# Exploring a minibinder interface through substitutions

Our target is the NADH:ubiquinone oxidoreductase intermediate-associated protein 30 domain-containing protein from Rhodobacterales.

Target sequence: MKLRTLILAACLATPLHAQDMTLADLSDPQRAGDWRFFTDQVMGGVSTGQARIENGALTLTGTVSTENNGGFIQARLDGISLPEGASRLVARVRGDGQTYYLHLRTRATMLPWQYYQAAFTAPEDWGNVEIPLSAFKPSGRMLPGTPAAGSVRSVALVAYGRDHEAQVSLSEIRAE

Starting binder sequence: EELTDEEFEQLKSWAKAMEKENQFHKVGTDIQKLLKKLLKDEKLSEDEQRILRKFLKNMMEAFQ

Backbone model:
């Protein structure tokens, strides 16, 4: 009788994983998260707007004004974490074809005006945008050049940087 | 309605950080002027203190 020793490298390689992790799913009230709306008025600006969760989506609308050194409205979800190996965010969005932003705050963003920012275009029909963590740029030179996945604490949907009327919706955001 | 010692220290710490990072352009012009007065140890009127307290409250609530 012959014994065959099979050593499987389990390496299998596999993948990994992607641990796809849903950070928020606006179609499921138990997974939608507690989003907070605010504008540049917290810092003396004059922008106005609202964020509403309805029909399975968070919709950010308003009038963004750069007057008084302002220029944003946003909805932010705190209390998140990304899988340690995550390399990108995937957001299901729809809007008016304009450029909008995601902001990340991390353990390195210790002051209220610090963030990492990445742009996306909001298509007129629902679609996914994929934003690598390496595409997020720091708000100032005292931050590390890119956000570390394990340090992320919040994500925000942001209309930013110019005078415009904002209309953008988010139904899901995941880390991969 | 005076700022407490703790509120003064928090605002002054933020003003020093904004100065060091050259970030005063990120706050509204009235708030910028008041934070600079705070850095210079100039006295603030009751109205000026009320404005800074509202700024502090707004920022703490927004960035808890």
């Amino acid at each position: 009788m012959k014994l065959r020793t099979l050593i499987l490298a389990a390496c299998l390689a596999t993948p990994l994983h992607a641990q796809d992790m849903t950070l928020a799913d606006l179609s499921d009230p138990q997974r939608a998260g507690d989003w907070r709306f605010f504008t540049d008025q917290v810092m003396g600006g004059v922008s106005t707007g609202q964020a509403r969760i309805e029909n399975g989506a968070l919709t950010l609308t308003g009038t963004v004004s750069t007057e008084n050194n302002g220029g944003f409205i946003q909805a932010r979800l705190d209390g998140i974490s990304l899988p340690e190996g995550a390399s990108r965010l995937v957001a299901r969005v729809r809007g008016d074809g304009q450029t909008y932003y995601l902001h990340l705050r991390t353990r390195a963003t210790m002051l209220p005006w610090q963030y990492y920012q990445a742009a996306f275009t909001a298509p007129e029909d629902w679609g996914n945008v994929e934003i690598p963590l390496s595409a997020f740029k720091p708000s100032g030179r005292m931050l590390p050049g890119t956000p570390a996945a394990g340090s992320v604490r919040s994500v925000a949907l942001v209309a930013y940087g110019r005078d415009h009327e904002a209309q953008v919706s988010l139904s899901e955001i995941r880390a991969e | 309605e005076e700022l407490t010692d703790e509120e003064f220290e928090q605002l002054k710490s933020w003003a020093k950080a904004m100065e060091k990072e050259n970030q005063f352009h990120k706050v509204g012009t009235d708030i910028q002027k008041l934070l600079k007065k705070l850095l210079k140890d100039e006295k603030l009127s009751e109205d000026e203190q009320r404005i800074l307290r509202k700024f502090l409250k707004n920022m703490m609530e927004a960035f808890q």

Every structure and every effect on binding we discuss is a computational prediction, not a measurement.

## Candidate 1

We begin with Gly28→Trp, Phe55→Trp and Glu61→Asp in the binder, and predicted binding is greatly reduced. Originally, loop residue Gly28 shares a backbone hydrogen bond with target Met43. In helix 3, Phe55 rests against that methionine, and the Glu61 backbone bonds to target Arg36. The variant cannot be placed reliably. Two bulky tryptophans may crowd Met43, but we cannot separate the substitutions. The starting design remains the current lead.

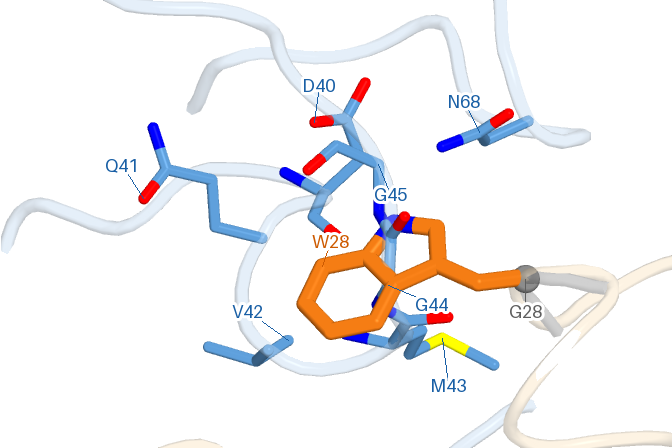
Gly28→Trp is overlaid on the earlier pose, old residue gray and new orange, with target Met43, Gly44 and Asn68 in blue. Each close-up shows one of several predicted models, with close polar atoms joined by dashes; only those that persist from model to model count as bonds in the text.

## Candidate 2

With Val27→Leu, the binder is predicted to bind more tightly. Both versions of this loop residue contact target Met43 and bond through their backbone to target Asn69. Leucine's extra reach may suit the flexible, hydrophobic methionine, although no new contact appears and binder Ala17 loses touch with target Leu111. This becomes the current lead.

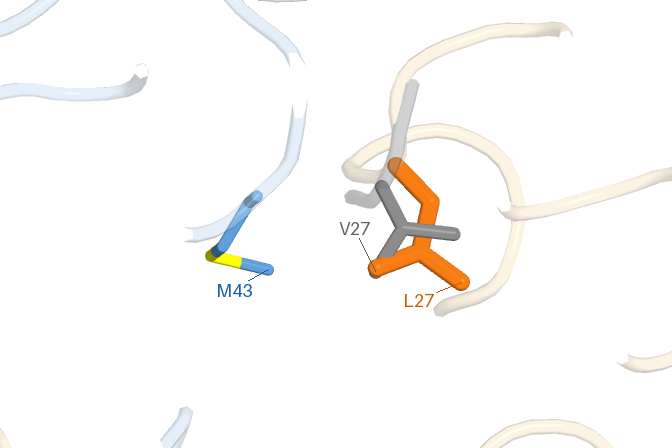
Val27→Leu is shown beside target Met43.

## Candidate 3

Combine Glu19→Thr, Glu61→Asp and Phe63→Tyr, and predicted binding is reduced. Position 19, in helix 1, has no lasting target contact either way, and position 61 keeps its backbone bond to target Arg36. The ring at 63, in helix 3, trades target Met110 and Leu111 for Phe38 and Arg105 while retaining Pro112. Binder Glu21 also settles against target Gln114. These contacts do not explain the loss.

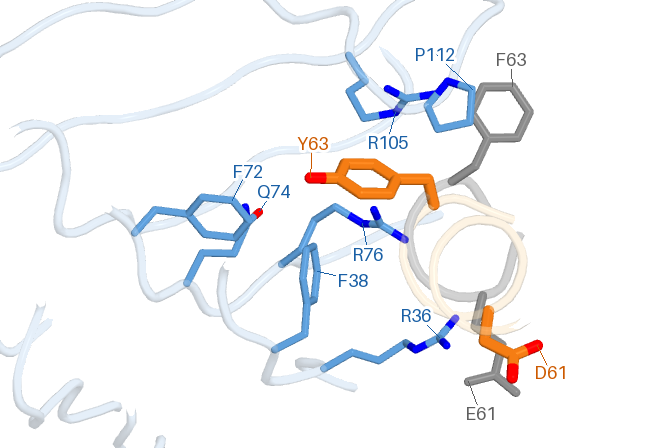
Phe63→Tyr and Glu61→Asp appear with target Arg36, Phe38, Arg105 and Pro112.

## Candidate 4

The candidate carrying Met18→Asp, Gly28→Met and Met59→Phe is predicted to bind far more weakly. In the current lead, Met18 of helix 1 lies against target Trp113, and Met59 of helix 3 nestles among target Val42, Met43 and Pro112. The variant has no dependable placement. A charge beside tryptophan, added bulk at 28 or a rigid ring at 59 could each be responsible.

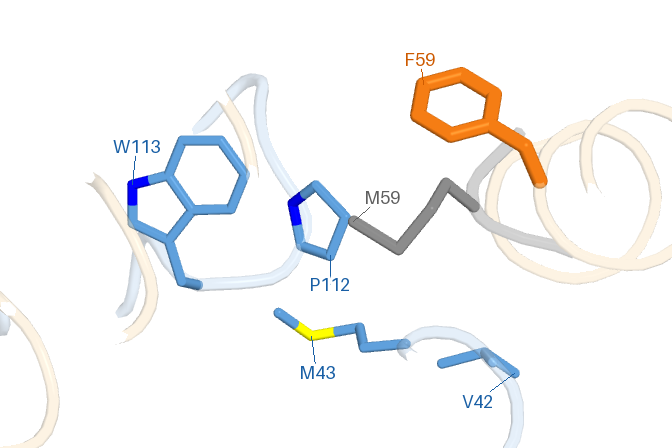
Met59→Phe is drawn among target Val42, Met43, Pro112 and Trp113.

## Candidate 5

Now take Gln23→Lys and Lys26→Phe: predicted binding is sharply reduced. Both sit in the binder's loop. Lys23 preserves the contact with target Trp113 and adds a hydrogen bond to the backbone of target Ser139, while position 26 only grazes the surface before and after. The cause is unclear, but notice that an added hydrogen bond does not guarantee improvement.

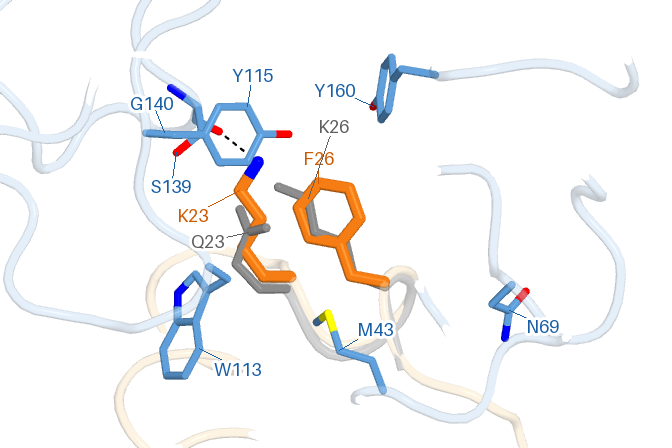
Gln23→Lys and Lys26→Phe appear with target Met43, Asn69, Trp113 and Ser139.

## Candidate 6

Met18→Leu, His25→Leu and Gln32→Asn together leave predicted binding much reduced. Leu18 still meets target Trp113, loop position 25 still brushes target Asn69, and position 32, in helix 2, loses its faint contact with that asparagine. Branched leucine might fit the tryptophan less well than methionine does, but such small contact changes hardly account for the drop.

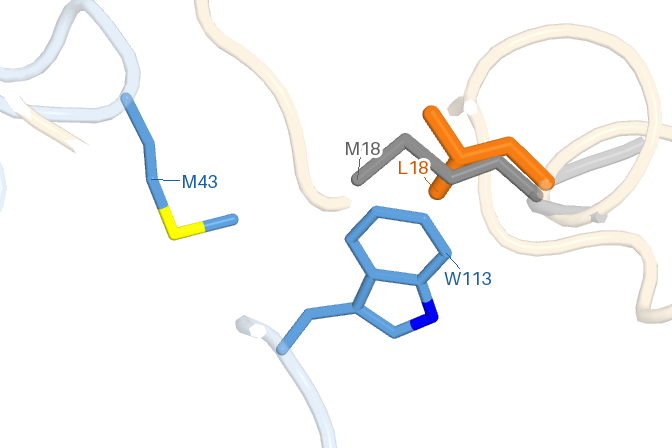
Met18→Leu is shown with target Met43 and Trp113.

## Candidate 7

Pair Asn58→Asp with Phe63→Tyr, and predicted binding is improved. Position 58, in helix 3, stays against target Val42. The ring at 63 leaves target Met110 and Leu111, keeps Pro112 and gains Phe38, Arg76 and Arg105, while its backbone bonds to Arg76. Binder Ala62 and Gln64 pick up contacts with target Arg36, and binder Ala17 regains target Leu111.

Aromatic rings can stack against arginine, and aspartate may complement this positively charged region. Since candidate 3 also contains Tyr63, we cannot credit tyrosine alone. Both substitutions enter the current lead.

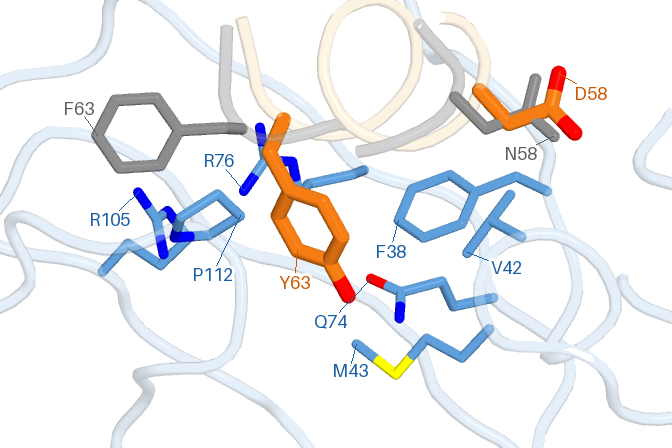
Phe63→Tyr and Asn58→Asp appear with target Phe38, Val42, Arg76 and Arg105.

## Candidate 8

With Gly28→Ser, Thr29→Pro and Glu61→Asp, the binder is predicted to bind more weakly. Ser28 retains the bond to target Met43 and adds contacts with target Gly44 and Asn68. In helix 2, Thr29 bonds to Asn68 through both backbone and side chain; proline, lacking an amide hydrogen and a hydroxyl, merely leans against it. That loss may contribute. Asp61 keeps its backbone bond to target Arg36, though binder Gln64 loses its contact there.

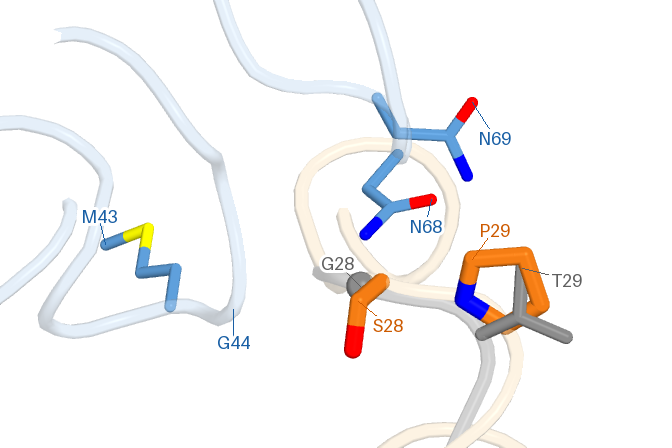
Gly28→Ser and Thr29→Pro are drawn with target Met43, Gly44 and Asn68.

## Candidate 9

After Asn22→Pro, predicted binding is greatly reduced. Asn22 only skims target Arg141, yet the variant has no reliable bound arrangement. Proline restricts the backbone, so it plausibly distorts the loop that presents binder Leu27 and Gly28.

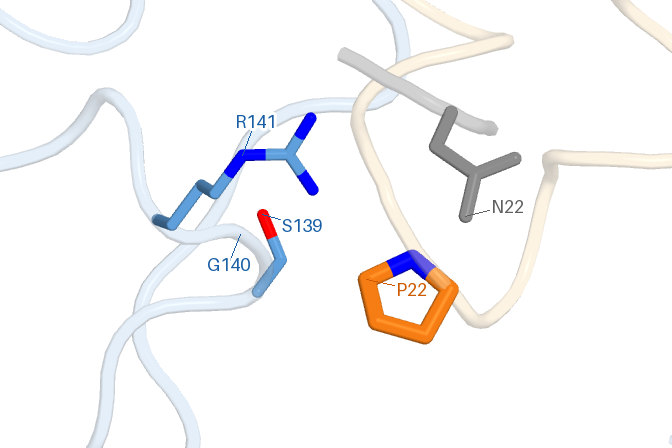
Asn22→Pro is overlaid on the earlier pose near target Ser139, Gly140 and Arg141.

## Candidate 10

Gly28→Ser on its own gives a binder predicted to bind far more weakly. Its placement is too uncertain to tell whether the backbone bond to target Met43 survives. We can infer that this spot favors glycine's small size or backbone freedom.

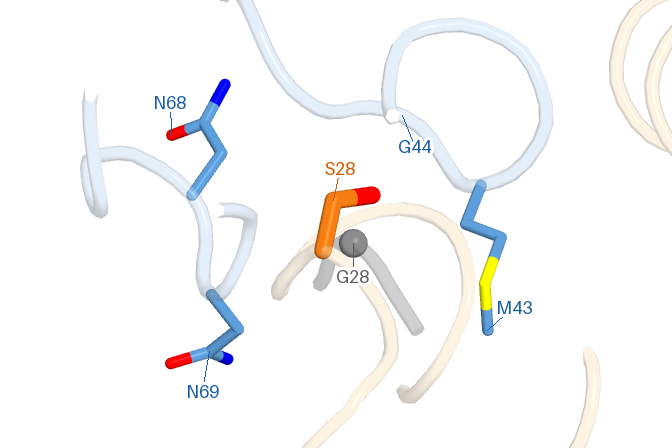
Gly28→Ser appears beside target Met43, Gly44, Asn68 and Asn69.

## Candidate 11

For Phe55→Val, predicted binding is severely reduced. Phenylalanine reaches from helix 3 to target Met43, whereas the valine variant cannot be positioned with confidence. A short, branched side chain probably leaves a hydrophobic gap, and valine is also less suited to a helix.

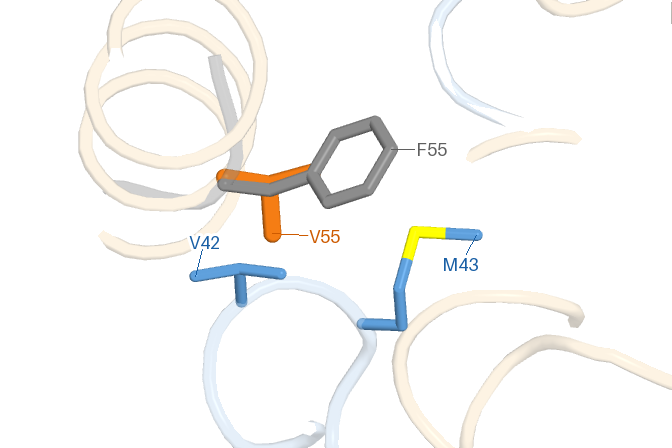
Phe55→Val is shown with target Val42 and Met43.

## Candidate 12

Bring together Glu2→Lys, Gln23→Ala and Leu34→Gly, and the binder is predicted to bind more tightly. Position 2, near the amino terminus, and position 34, in helix 2, have no persistent target contact in either form. Ala23 only brushes target Trp113, where glutamine sits more snugly. The contacts offer no explanation for the gain. All three substitutions join the current lead.

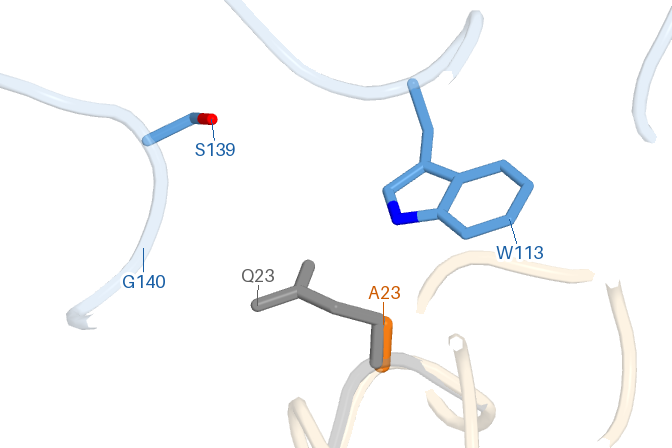
Gln23→Ala is drawn near target Trp113, Ser139 and Gly140.

## Candidate 13

His25→Gly with Gly28→Ser reduces predicted binding. Position 25 remains at the fringe of target Asn69. Ser28 keeps the bond to target Met43 and touches target Gly44, and the binder's Ala62 backbone gains a bond to target Arg76. However, binder Thr29 loses its hydrogen bonds to target Asn68, which may outweigh those additions.

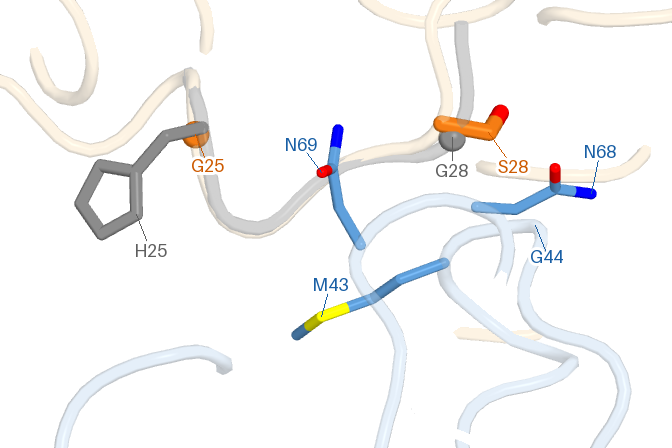
Gly28→Ser and His25→Gly appear with target Met43, Gly44, Asn68 and Asn69.

## Candidate 14

Next come Glu9→Ala, Gly28→Ser and Lys57→Asn, and this candidate is predicted to bind more weakly. Positions 9 and 57, in helices 1 and 3, make no consistent target contact before or after. Ser28 again meets target Gly44 while Thr29 lets go of target Asn68, pointing suspicion toward the serine.

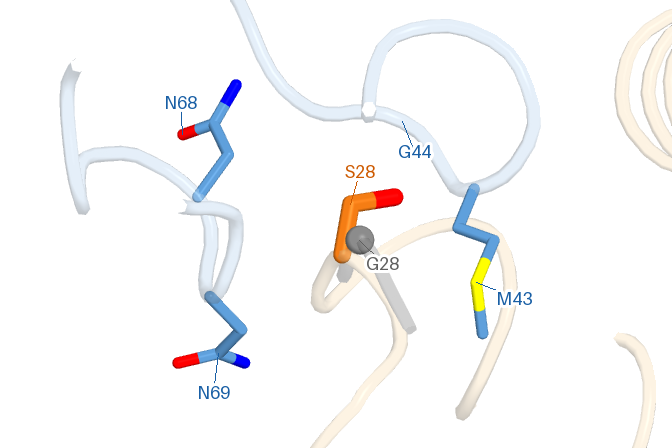
Gly28→Ser is shown among target Met43, Gly44, Asn68 and Asn69.

## Candidate 15

When Gly28→Ser accompanies Glu61→Asp, predicted binding is reduced. We see the same exchange: Ser28 gains target Gly44, and Thr29 loses its bonds to target Asn68. Position 61 also slips from a backbone bond with target Arg36 to a glancing contact, so either substitution could contribute.

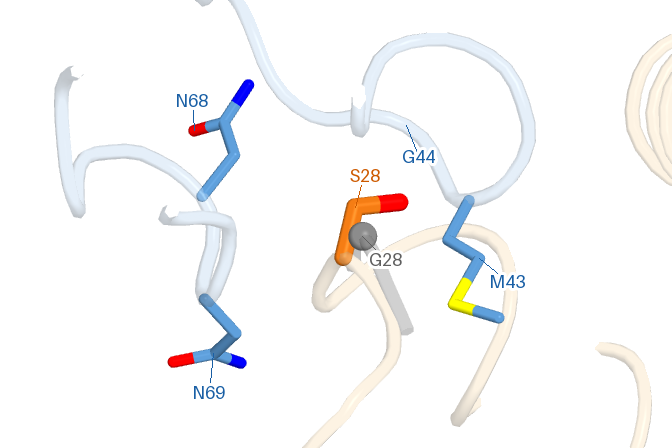
Target Met43, Gly44, Asn68 and Asn69 are drawn with binder Gly28→Ser.

## Candidate 16

Apply Gly28→Ser alone to the current lead, and it is predicted to bind more weakly. The drop is milder than in candidate 10, which has a different parent. The bond to target Met43 persists, Ser28 meets target Gly44, and binder Ala62 bonds to target Arg76, but Thr29 loses its bonds to target Asn68. With serine isolated, we can infer that even a small side chain here unsettles the neighboring backbone.

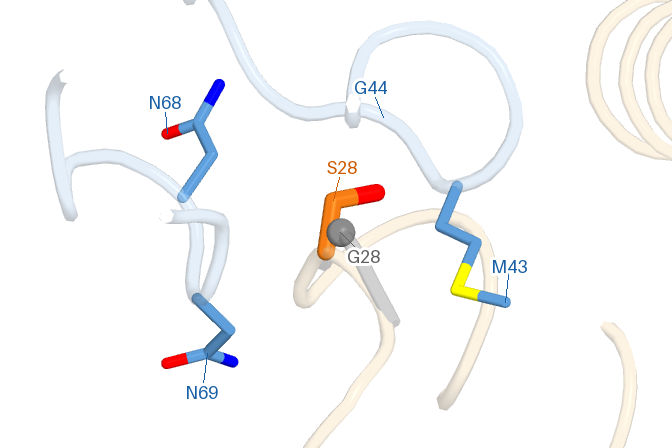
Gly28→Ser is pictured with target Met43, Gly44, Asn68 and Asn69.

## Candidate 17

With His25→Gly, Gly28→Ser and Gln49→Asn, predicted binding is reduced. Position 25 still grazes target Asn69, and position 49, in helix 3, has no stable target partner either way. The other contacts change just as with serine alone, including the loss of Thr29's bonds to target Asn68, which suggests the same cause.

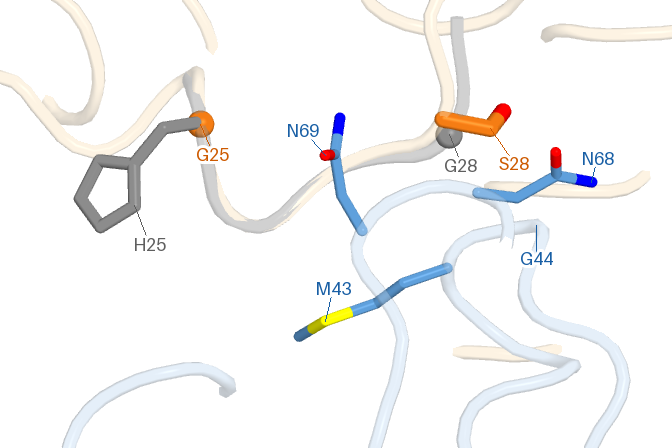
Gly28→Ser and His25→Gly are shown near target Met43, Gly44, Asn68 and Asn69.

## What this target wants from a binder

Our best design is candidate 12, predicted to bind far more tightly than the start, with a confidently modelled interface. It carries Glu2→Lys, Gln23→Ala, Val27→Leu, Leu34→Gly, Asn58→Asp and Phe63→Tyr.

Final binder sequence: EKLTDEEFEQLKSWAKAMEKENAFHKLGTDIQKGLKKLLKDEKLSEDEQRILRKFLKDMMEAYQ

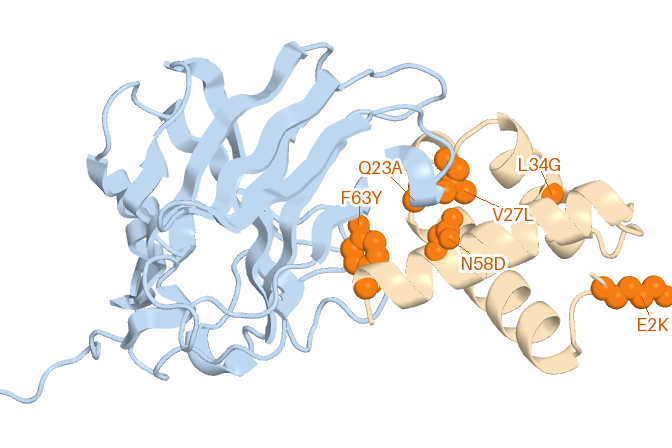
The final complex shows the target in pale blue and the binder in pale orange, with side chains that differ from the start as orange spheres.

The predictions favor a hydrophobic cradle for target Met43, built from binder Leu27, Ile31, Phe55 and Met59. Single substitutions support leucine over valine at 27 and phenylalanine over valine at 55. They also support glycine at 28, which bonds to the Met43 backbone while Thr29 bonds to target Asn68.

On one flank, the modelled interface covers target Trp113 with the binder's nonpolar Trp14, Ala17 and Met18, while Glu21 hydrogen-bonds to target Trp113 and Gln114. On the other, the backbones of binder Glu61 and Ala62 engage target Arg36. Here the predictions favor, as a pair, acidic Asp58 beside target Val42 and aromatic Tyr63 against target Phe38, Arg76, Arg105 and Pro112.

They argue against proline at binder position 22, shrinking Phe55 to valine, and replacing Gly28 even with serine. Around that glycine, they favor preserving the existing hydrogen bonds over adding contacts.